# Designing a nanobody against a TonB C-terminal domain-containing protein

The target was a TonB C-terminal domain-containing protein from Capnocytophaga.

Target sequence: MLNSCNSIKNHKNKEMTISKFYDVDSVLMFENRSKNGEWIKSMWYTKEGKKYKFQLFPYEQQVKIFENQKDYDSFLLKNHRDIDYDFVGTYHVRLLVSKKGEIIDGRVIRKTQGCQPCDTLALQTIEIMKKKVKAVMYNKKANATTTIRIPFGKVYGKIKSY

Starting nanobody, numbered sequentially: QVQLVETGGGLVQAGGSLRLSCAASGNLSRFALVGWFRQAPGKQRELVAAITSDGVTGYADSVKGRFTISRDNTKGSVYLQMNSLKPEDTAVYYCAASEDEDLSGPGAYWGRGTQVTVSS

In silico complex, binder last:
């Protein structure tokens, strides 16, 4: 009868899936493509419409943006503008880094609510990173992403009255 | 203040199987990416397998076809089923989790590790 043929037909249920990820403004940031639940590739989309492949899974250490927290704190002190009113919060930024260590793009993926001016200040700090920071790439065969936190109100209590 | 706890490590003969579990003090379901890393003595820590919150998996080439990562969103746990174990799989296995799909960043949480030893 036809059970062997039906078994072949039962195995054709293969599934390609696209998972989409958005920044805080609901703008598409990247897509993951998978087949039968297994990752195939990831594609980043800049707001300007450029596309970049990247390696989603860090099979080895891929990227280091700053040597350590002290180096990051020094960068922030020099380049990051804080707010002048009572707010304490953190903006989480996903960075796209080229295989040569250049920061190509940065998108806010989560933020503490309640500070409208922080939106602009965070974007300004991201632009300075793109211009001044060269990441160390350990896997030079693929673009990578990593997440960094941009703080506001770091010296809260000392600067309440501007 | 999330703590990750690995269980299920131990000694096993080559060709055997082990199942590792990772649980969080709160619940692993909130994390966008959970993964298993391993580190053998004198070697760099390497990703073994990872799973996203929507079930997309990735595996190191050295374990493909032998290891399976899964998550139980009801229990908030992530598992690594390790079959056909080889002496080369001997290592400390760590669970890691991230809210941002980025296990390499400063927002990743790490467990203390569980030893897996595969005897010849």
């Amino acid at each position: 009868m036809l059970n062997s043929c039906n078994s072949i037909k039962n195995h054709k249920n293969k599934e390609m899936t696209i998972s989409k990820f958005y920044d805080v403004d609901s703008v598409l940031m990247f897509e993951n493509r998978s087949k039968n639940g297994e990752w195939i590739k990831s594609m980043w989309y800049t707001k300007e419409g450029k596309k970049y492949k990247f390696q989603l899974f860090p099979y080895e250490q891929q990227v280091k943006i700053f040597e350590n927290q002290k180096d990051y704190d020094s960068f922030l002190l020099k380049n990051h503008r804080d707010i002048d009113y009572d707010f304490v919060g953190t903006y989480h930024v996903r960075l796209l880094v080229s295989k040569k260590g250049e920061i190509i793009d940065g998108r806010v993926i989560r933020k503490t609510q309640g500070c409208q001016p922080c939106d602009t200040l965070a974007l300004q700090t991201i632009e300075i990173m793109k211009k001044k920071v060269k990441a160390v790439m350990y896997n030079k065969k693929a673009n990578a992403t990593t997440t960094i936190r941009i703080p506001f109100g770091k010296v809260y209590g000392k600067i309440k009255s501007y | 203040q999330v703590q990750l706890v690995e269980t299920g490590g131990g000694l096993v003969q080559a060709g055997g199987s082990l199942r590792l579990s990772c649980a969080a003090s709160g619940n692993l379901s909130r994390f966008a990416l959970v993964g298993w890393f391993r580190q053998a003595p004198g070697k760099q820590r390497e990703l073994v397998a990872a799973i996203t919150s929507d079930g997309v998996t990735g595996y190191a080439d050295s374990v493909k076809g032998r290891f399976t990562i899964s998550r139980d969103n009801t229990k908030g746990s992530v598992y690594l089923q390790m079959n056909s174990l080889k002496p080369e799989d001997t290592a400390v296995y760590y669970c890691a989790a991230s809210e941002d799909e980025d296990l390499s960043g400063p927002g990743a949480y790490w467990g203390r590790g569980t030893q897996v030893t595969v005897s010849s």

All structures and binding effects described here were computed, not measured.

## The CDR2 and CDR3 contact surfaces

Round 1 introduced A50D and G105I into the starting nanobody, the first reference. Ala50 in CDR2 rested against target Phe57, while Gly105 in CDR3 grazed target Thr146 and Thr147. When the swaps were modeled, the complex was destabilized. No reliable pose emerged. Burying a charge against an aromatic ring may have been costly, but either swap could have been responsible.

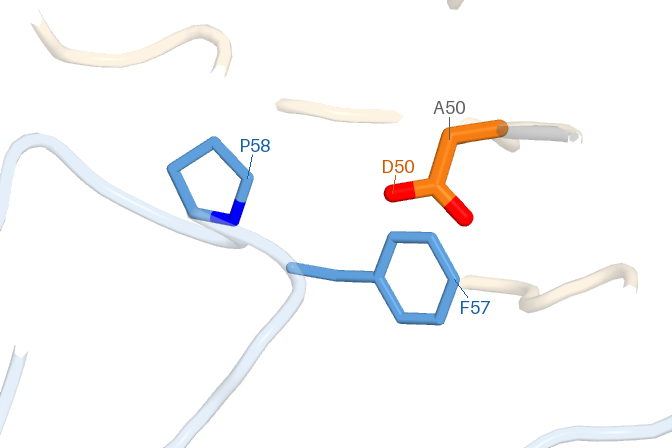
A50D laid onto the earlier pose near target Phe57 and Pro58, with the old side chain gray, the new one orange and target residues blue. Only one of the repeated predictions is pictured each time, with dashes for its possible hydrogen bonds; only those that persist from model to model count as bonds in the text.

Round 2 paired A50T, again beside target Phe57, with S104R, where serine had brushed target Thr145 and Thr146. The pair made for a worse predicted binder. Its placement was uncertain, and crowding by either larger side chain was a possible cause.

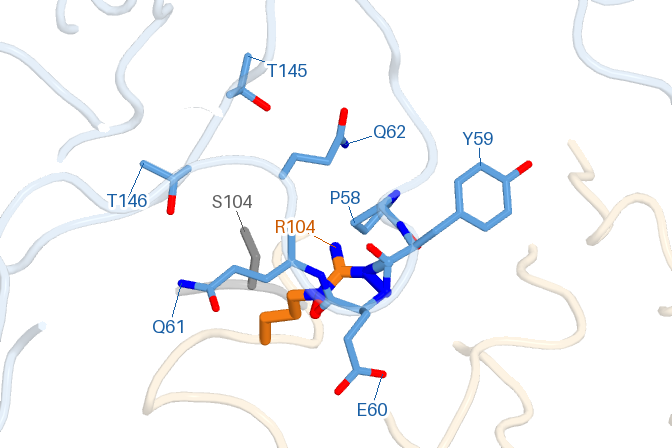
S104R with target Pro58 to Gln62, Thr145 and Thr146.

Round 3 made E101M and P106Y in CDR3. Glu101 lay against target Phe21 and hydrogen-bonded to target Asn32 and, through its backbone, Arg94. Pro106 only skimmed target Thr147 and Arg149. The computed call was better, and this variant became the reference.

Met101 gave up the Asn32 bond but kept the other contacts and reached target Phe30 and Leu56, a hydrophobic patch that probably suited methionine better than a carboxylate. Tyr106 leaned on target Arg149 and formed a backbone-to-backbone hydrogen bond with Thr147, perhaps helped by the amide hydrogen that proline lacks. Binder Asp102 gained contact with target Arg94 and lost its bond to Thr146. Neither swap could be credited alone.

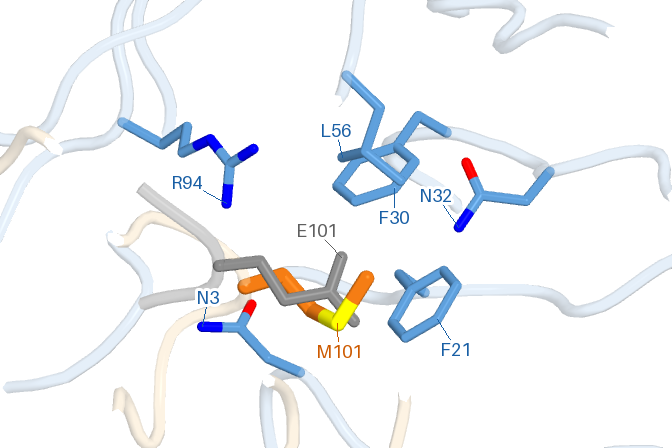
E101M with target Phe21, Phe30, Asn32, Leu56 and Arg94.

Round 4 tested A50Q alone, replacing the methyl group that touched target Phe57. Judged against the reference, the modeled hold on the target was looser. No dependable pose was found, suggesting that this site had little room for more than alanine.

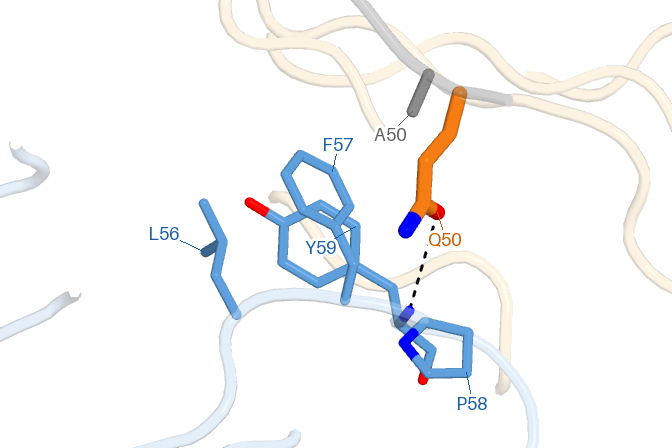
A50Q with target Leu56, Phe57, Pro58 and Tyr59.

## CDR3 along the target's strands

Round 5 combined G105D with Y106W. Gly105 lay lightly against target Thr146 and Thr147, and Tyr106 held the Thr147 backbone and touched Arg149. With these swaps, the binder was predicted to rank below the reference.

The pose shifted, and Asp105 found no lasting partner. Trp106 reached target Phe66, Tyr72 and Ile148 and made a backbone hydrogen bond to Arg149, but the pairing with Thr147 disappeared. The new hydrophobic contacts apparently did not compensate for the rearrangement.

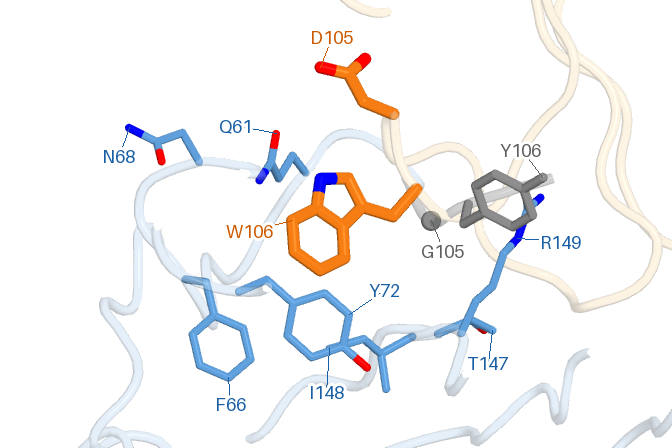
Y106W and G105D with target Gln61, Phe66, Tyr72 and Thr147 to Arg149.

Round 6 made D102F. Asp102 sat against target Arg94 and Thr146 and hydrogen-bonded to both the side chain and backbone of Thr147. The modeled complex was greatly destabilized. It had no trustworthy pose, plausibly because a bulky ring could not reproduce those bonds.

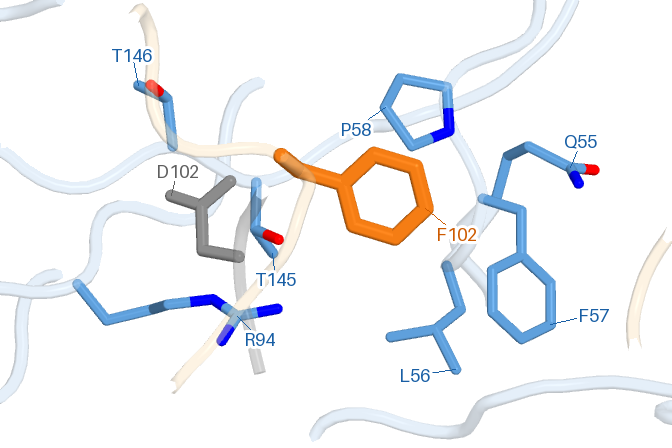
D102F laid onto the earlier pose near target Phe57, Pro58, Arg94, Thr145 and Thr146.

Round 7 joined E99S to G105F. Glu99 formed a salt bridge with target Arg110, and Gly105 just met target Thr146 and Thr147. Together the swaps made for a far worse predicted binder. The variant could not be placed reliably, which might have reflected loss of the charge pair, crowding at position 105, or both.

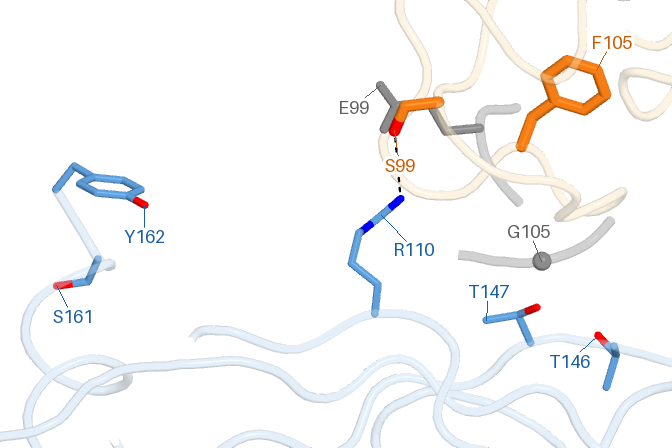
E99S and G105F with target Arg110, Thr146, Thr147, Ser161 and Tyr162.

Round 8 tried D102V at the aspartate bonded to target Thr147. The computed verdict was far worse. Again no pose was convincing. Valine is close to aspartate in size, so the missing polar group seemed a likelier explanation than bulk.

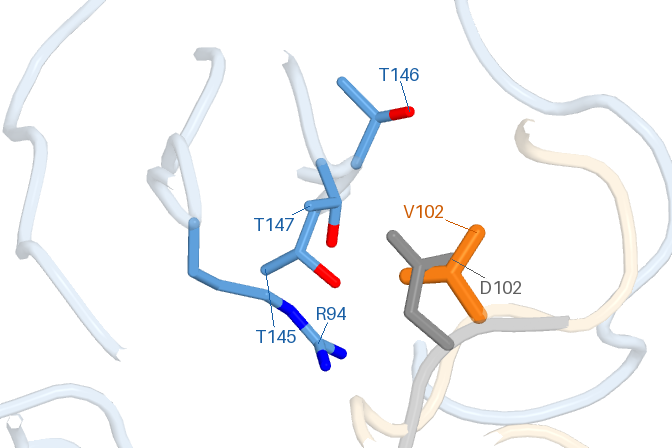
D102V with target Arg94 and Thr145 to Thr147.

Round 9 made D102N, exchanging the carboxylate near target Arg94 and Thr147 for an amide. Relative to the reference, the predicted hold was much looser. Even this close analogue yielded no reliable pose. Taken together, the swaps at this position suggested that the carboxylate itself mattered, accepting hydrogen bonds beside a positively charged arginine.

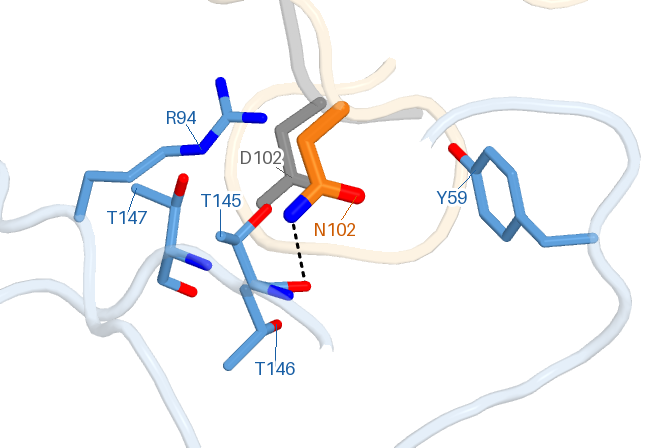
D102N with target Tyr59, Arg94 and Thr145 to Thr147.

## Around the target's Phe57 loop

Round 10 combined A50V and S104I. Ala50 touched target Phe57, and Ser104 grazed target Pro58, Thr145 and Thr146. The variant was predicted to rank far below the reference. Its pose was unresolved. Although the swaps could not be separated, every enlargement of Ala50, polar or not, had accompanied a decline, consistent with a tight space.

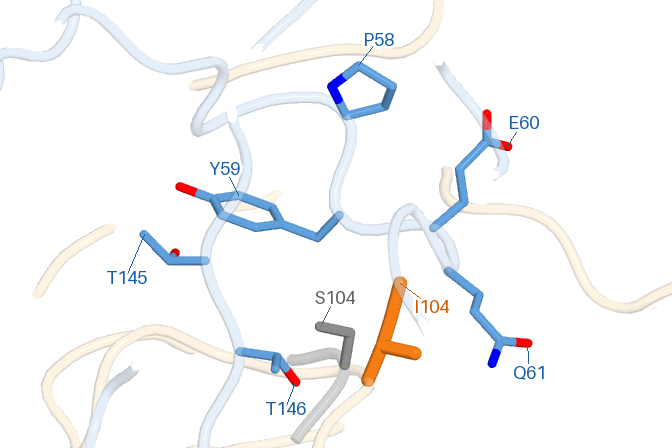
S104I with target Pro58 to Gln61, Thr145 and Thr146.

Round 11 brought in G58F and S104N. Gly58 in CDR2 scarcely reached target Phe57, and Ser104 had only its light contacts with target Pro58, Thr145 and Thr146. In the model the complex was stabilized, and both swaps entered the reference.

Phe58 nestled against target Trp39, Phe57 and Pro58, probably filling space that glycine had left empty. Asn104 touched target Tyr59 and hydrogen-bonded to the backbone of Tyr59 and Glu60, a natural role for an amide. Binder Asp102 lost contact with target Thr146. Either swap, or both, could have supplied the gain.

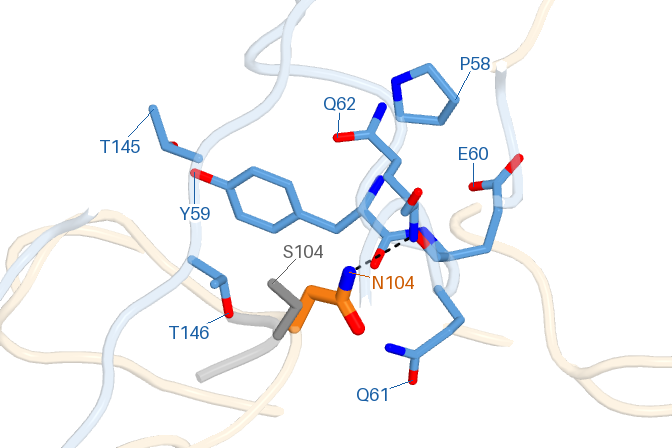
S104N with target Pro58 to Gln62, Thr145 and Thr146.

## CDR1 and the edge of CDR2

Round 12 made A32K in CDR1, where alanine had no persistent target contact. The swap made for a better predicted binder and was carried forward.

Lys32 made no lasting contact either. Elsewhere, binder Asp102 regained target Thr146, Asn104 bonded to the backbone of target Thr145 and through its own backbone to Thr146, and framework Leu47 lost target Tyr59. An indirect effect on CDR3 was possible, but the contacts did not establish the cause.

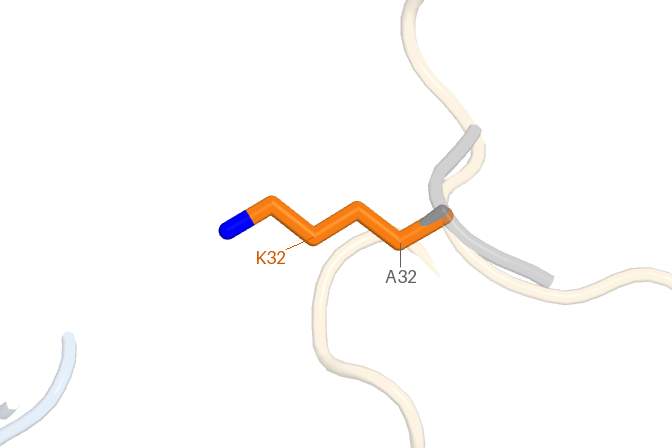
A32K, with no target residue close enough to be drawn.

Round 13 tested T57E. Thr57 in CDR2 paired backbone to backbone with target Gly37 and Trp39, and its side chain also bonded to the Gly37 backbone. The computed call was worse. Glu57 kept the backbone pairing but lost the side-chain bond, and its charge may have been repelled by nearby target Glu38.

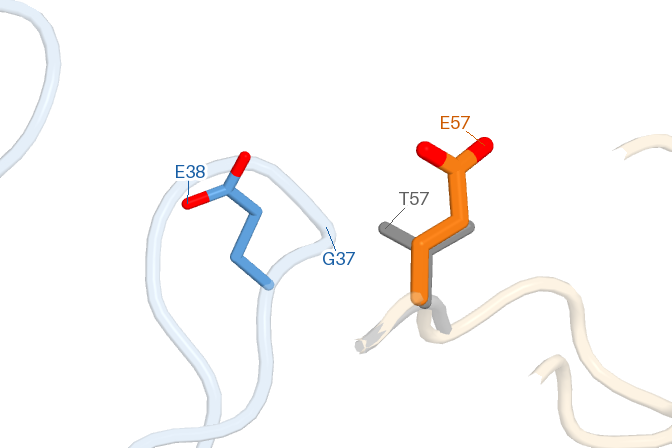
T57E with target Gly37 and Glu38.

Round 14 paired G55R with V56I. Gly55 brushed target Gly37, while Val56 rested on target Ser34 and Trp39. The modeled hold was neither appreciably firmer nor looser, so the reference stood. Arg55 remained marginal, Ile56 added contact with target Gly37, and binder Phe58 reached target Tyr59. These additions apparently counted for little.

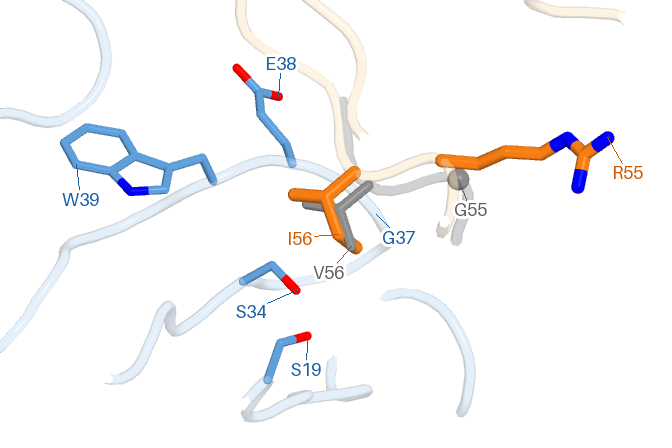
V56I and G55R with target Ser19, Ser34 and Gly37 to Trp39.

Round 15 combined F31L and T57R. Phe31 in CDR1 had no stable target contact, whereas Thr57 bonded to target Gly37 and Trp39. The variant was predicted to rank above the reference and replaced it.

Leu31 also stayed clear of the target. Arg57 preserved the backbone pairing and lay against Gly37. Like glutamate, it lost threonine's side-chain bond, so that loss alone was unlikely to explain round 13. Positive charge near target Glu38 may have helped, although no salt bridge appeared and F31L could have contributed.

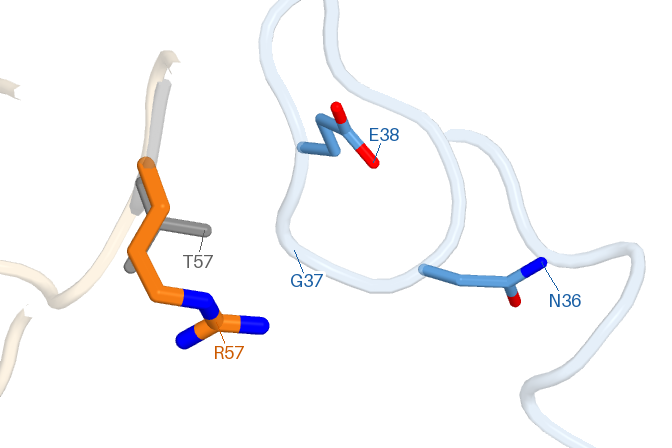
T57R with target Asn36, Gly37 and Glu38.

## Polar contacts in CDR3

Round 16 made Y59F and D100G. Binder Tyr59 skimmed target Glu38. Asp100 touched target Ile109, formed a salt bridge with Arg110 and bonded through its backbone to Arg94. When the pair was modeled, the complex was destabilized.

Phe59 kept the faint contact, but Gly100 merely grazed Arg94, while binder Asn104 gained contact with target Thr146. Losing the aspartate's interactions was the likelier cause, though it was not tested alone.

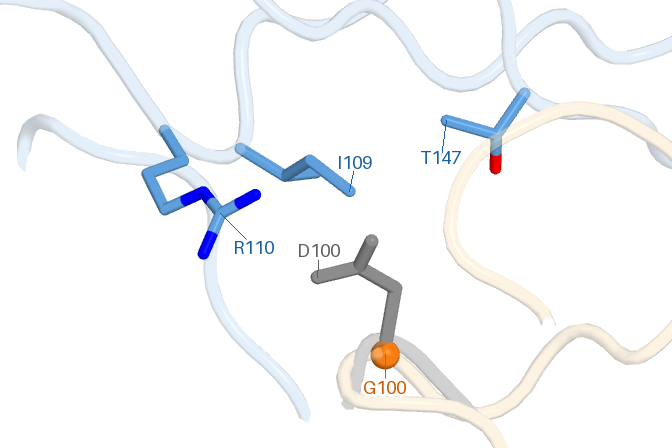
D100G with target Ile109, Arg110 and Thr147.

Round 17 tested N104D. Asn104 touched target Pro58 and hydrogen-bonded to Thr145 and Thr146. The swap made for a worse predicted binder.

Asp104 kept Pro58 and Thr146 and reached target Gln61 and the backbone of Gln62, but lost the bond to the Thr145 backbone. Unlike asparagine, aspartate cannot donate a side-chain hydrogen bond to a backbone carbonyl, which probably mattered here.

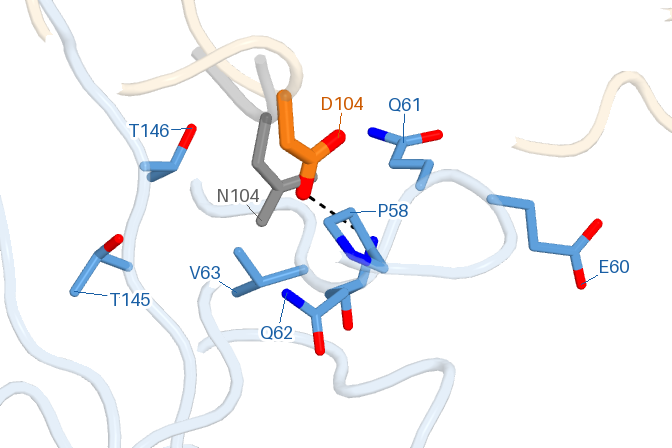
N104D with target Pro58, Glu60 to Val63, Thr145 and Thr146.

## What the target wants from a binder

The best design came from round 15 and carried F31L, A32K, T57R, G58F, E101M, S104N and P106Y. It was predicted to bind far better than the start, with a confidently modeled interface.

Final sequence: QVQLVETGGGLVQAGGSLRLSCAASGNLSRLKLVGWFRQAPGKQRELVAAITSDGVRFYADSVKGRFTISRDNTKGSVYLQMNSLKPEDTAVYYCAASEDMDLNGYGAYWGRGTQVTVSS

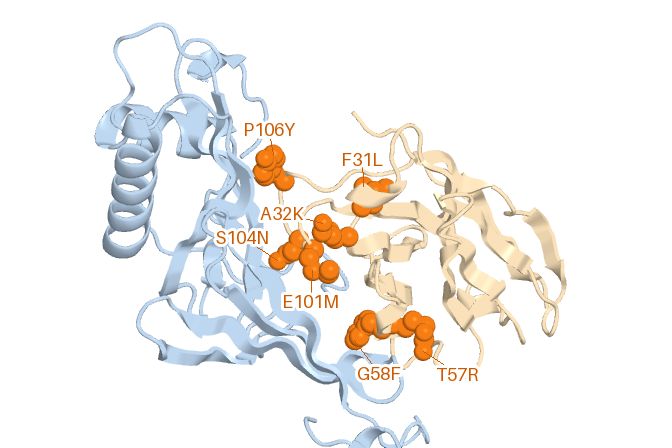
The final complex, with the target pale blue, the binder pale orange and side chains that differ from the start as orange spheres.

The predictions favored a nonpolar cradle for target Phe57 and Pro58, built from binder Leu33, Phe37, Leu47, a small Ala50, an aromatic Phe58 and Leu103. They also favored hydrophobic Met101 against target Phe21, Phe30 and Leu56. Backbone pairing secured Arg57 to target Gly37 and Trp39, and Tyr106 to target Thr147.

The clearest polar preference was for Asp102 beside target Arg94 and Thr147, followed by an amide at binder position 104. The acids at 99 and 100, facing target Arg110, appeared worth keeping, and Lys32 helped without direct contact.

The predictions argued against replacing Asp102, enlarging Ala50, or placing an acid at binder position 57 or 104. Replacing Gly105 also looked unfavorable, although it was only ever tried alongside other swaps.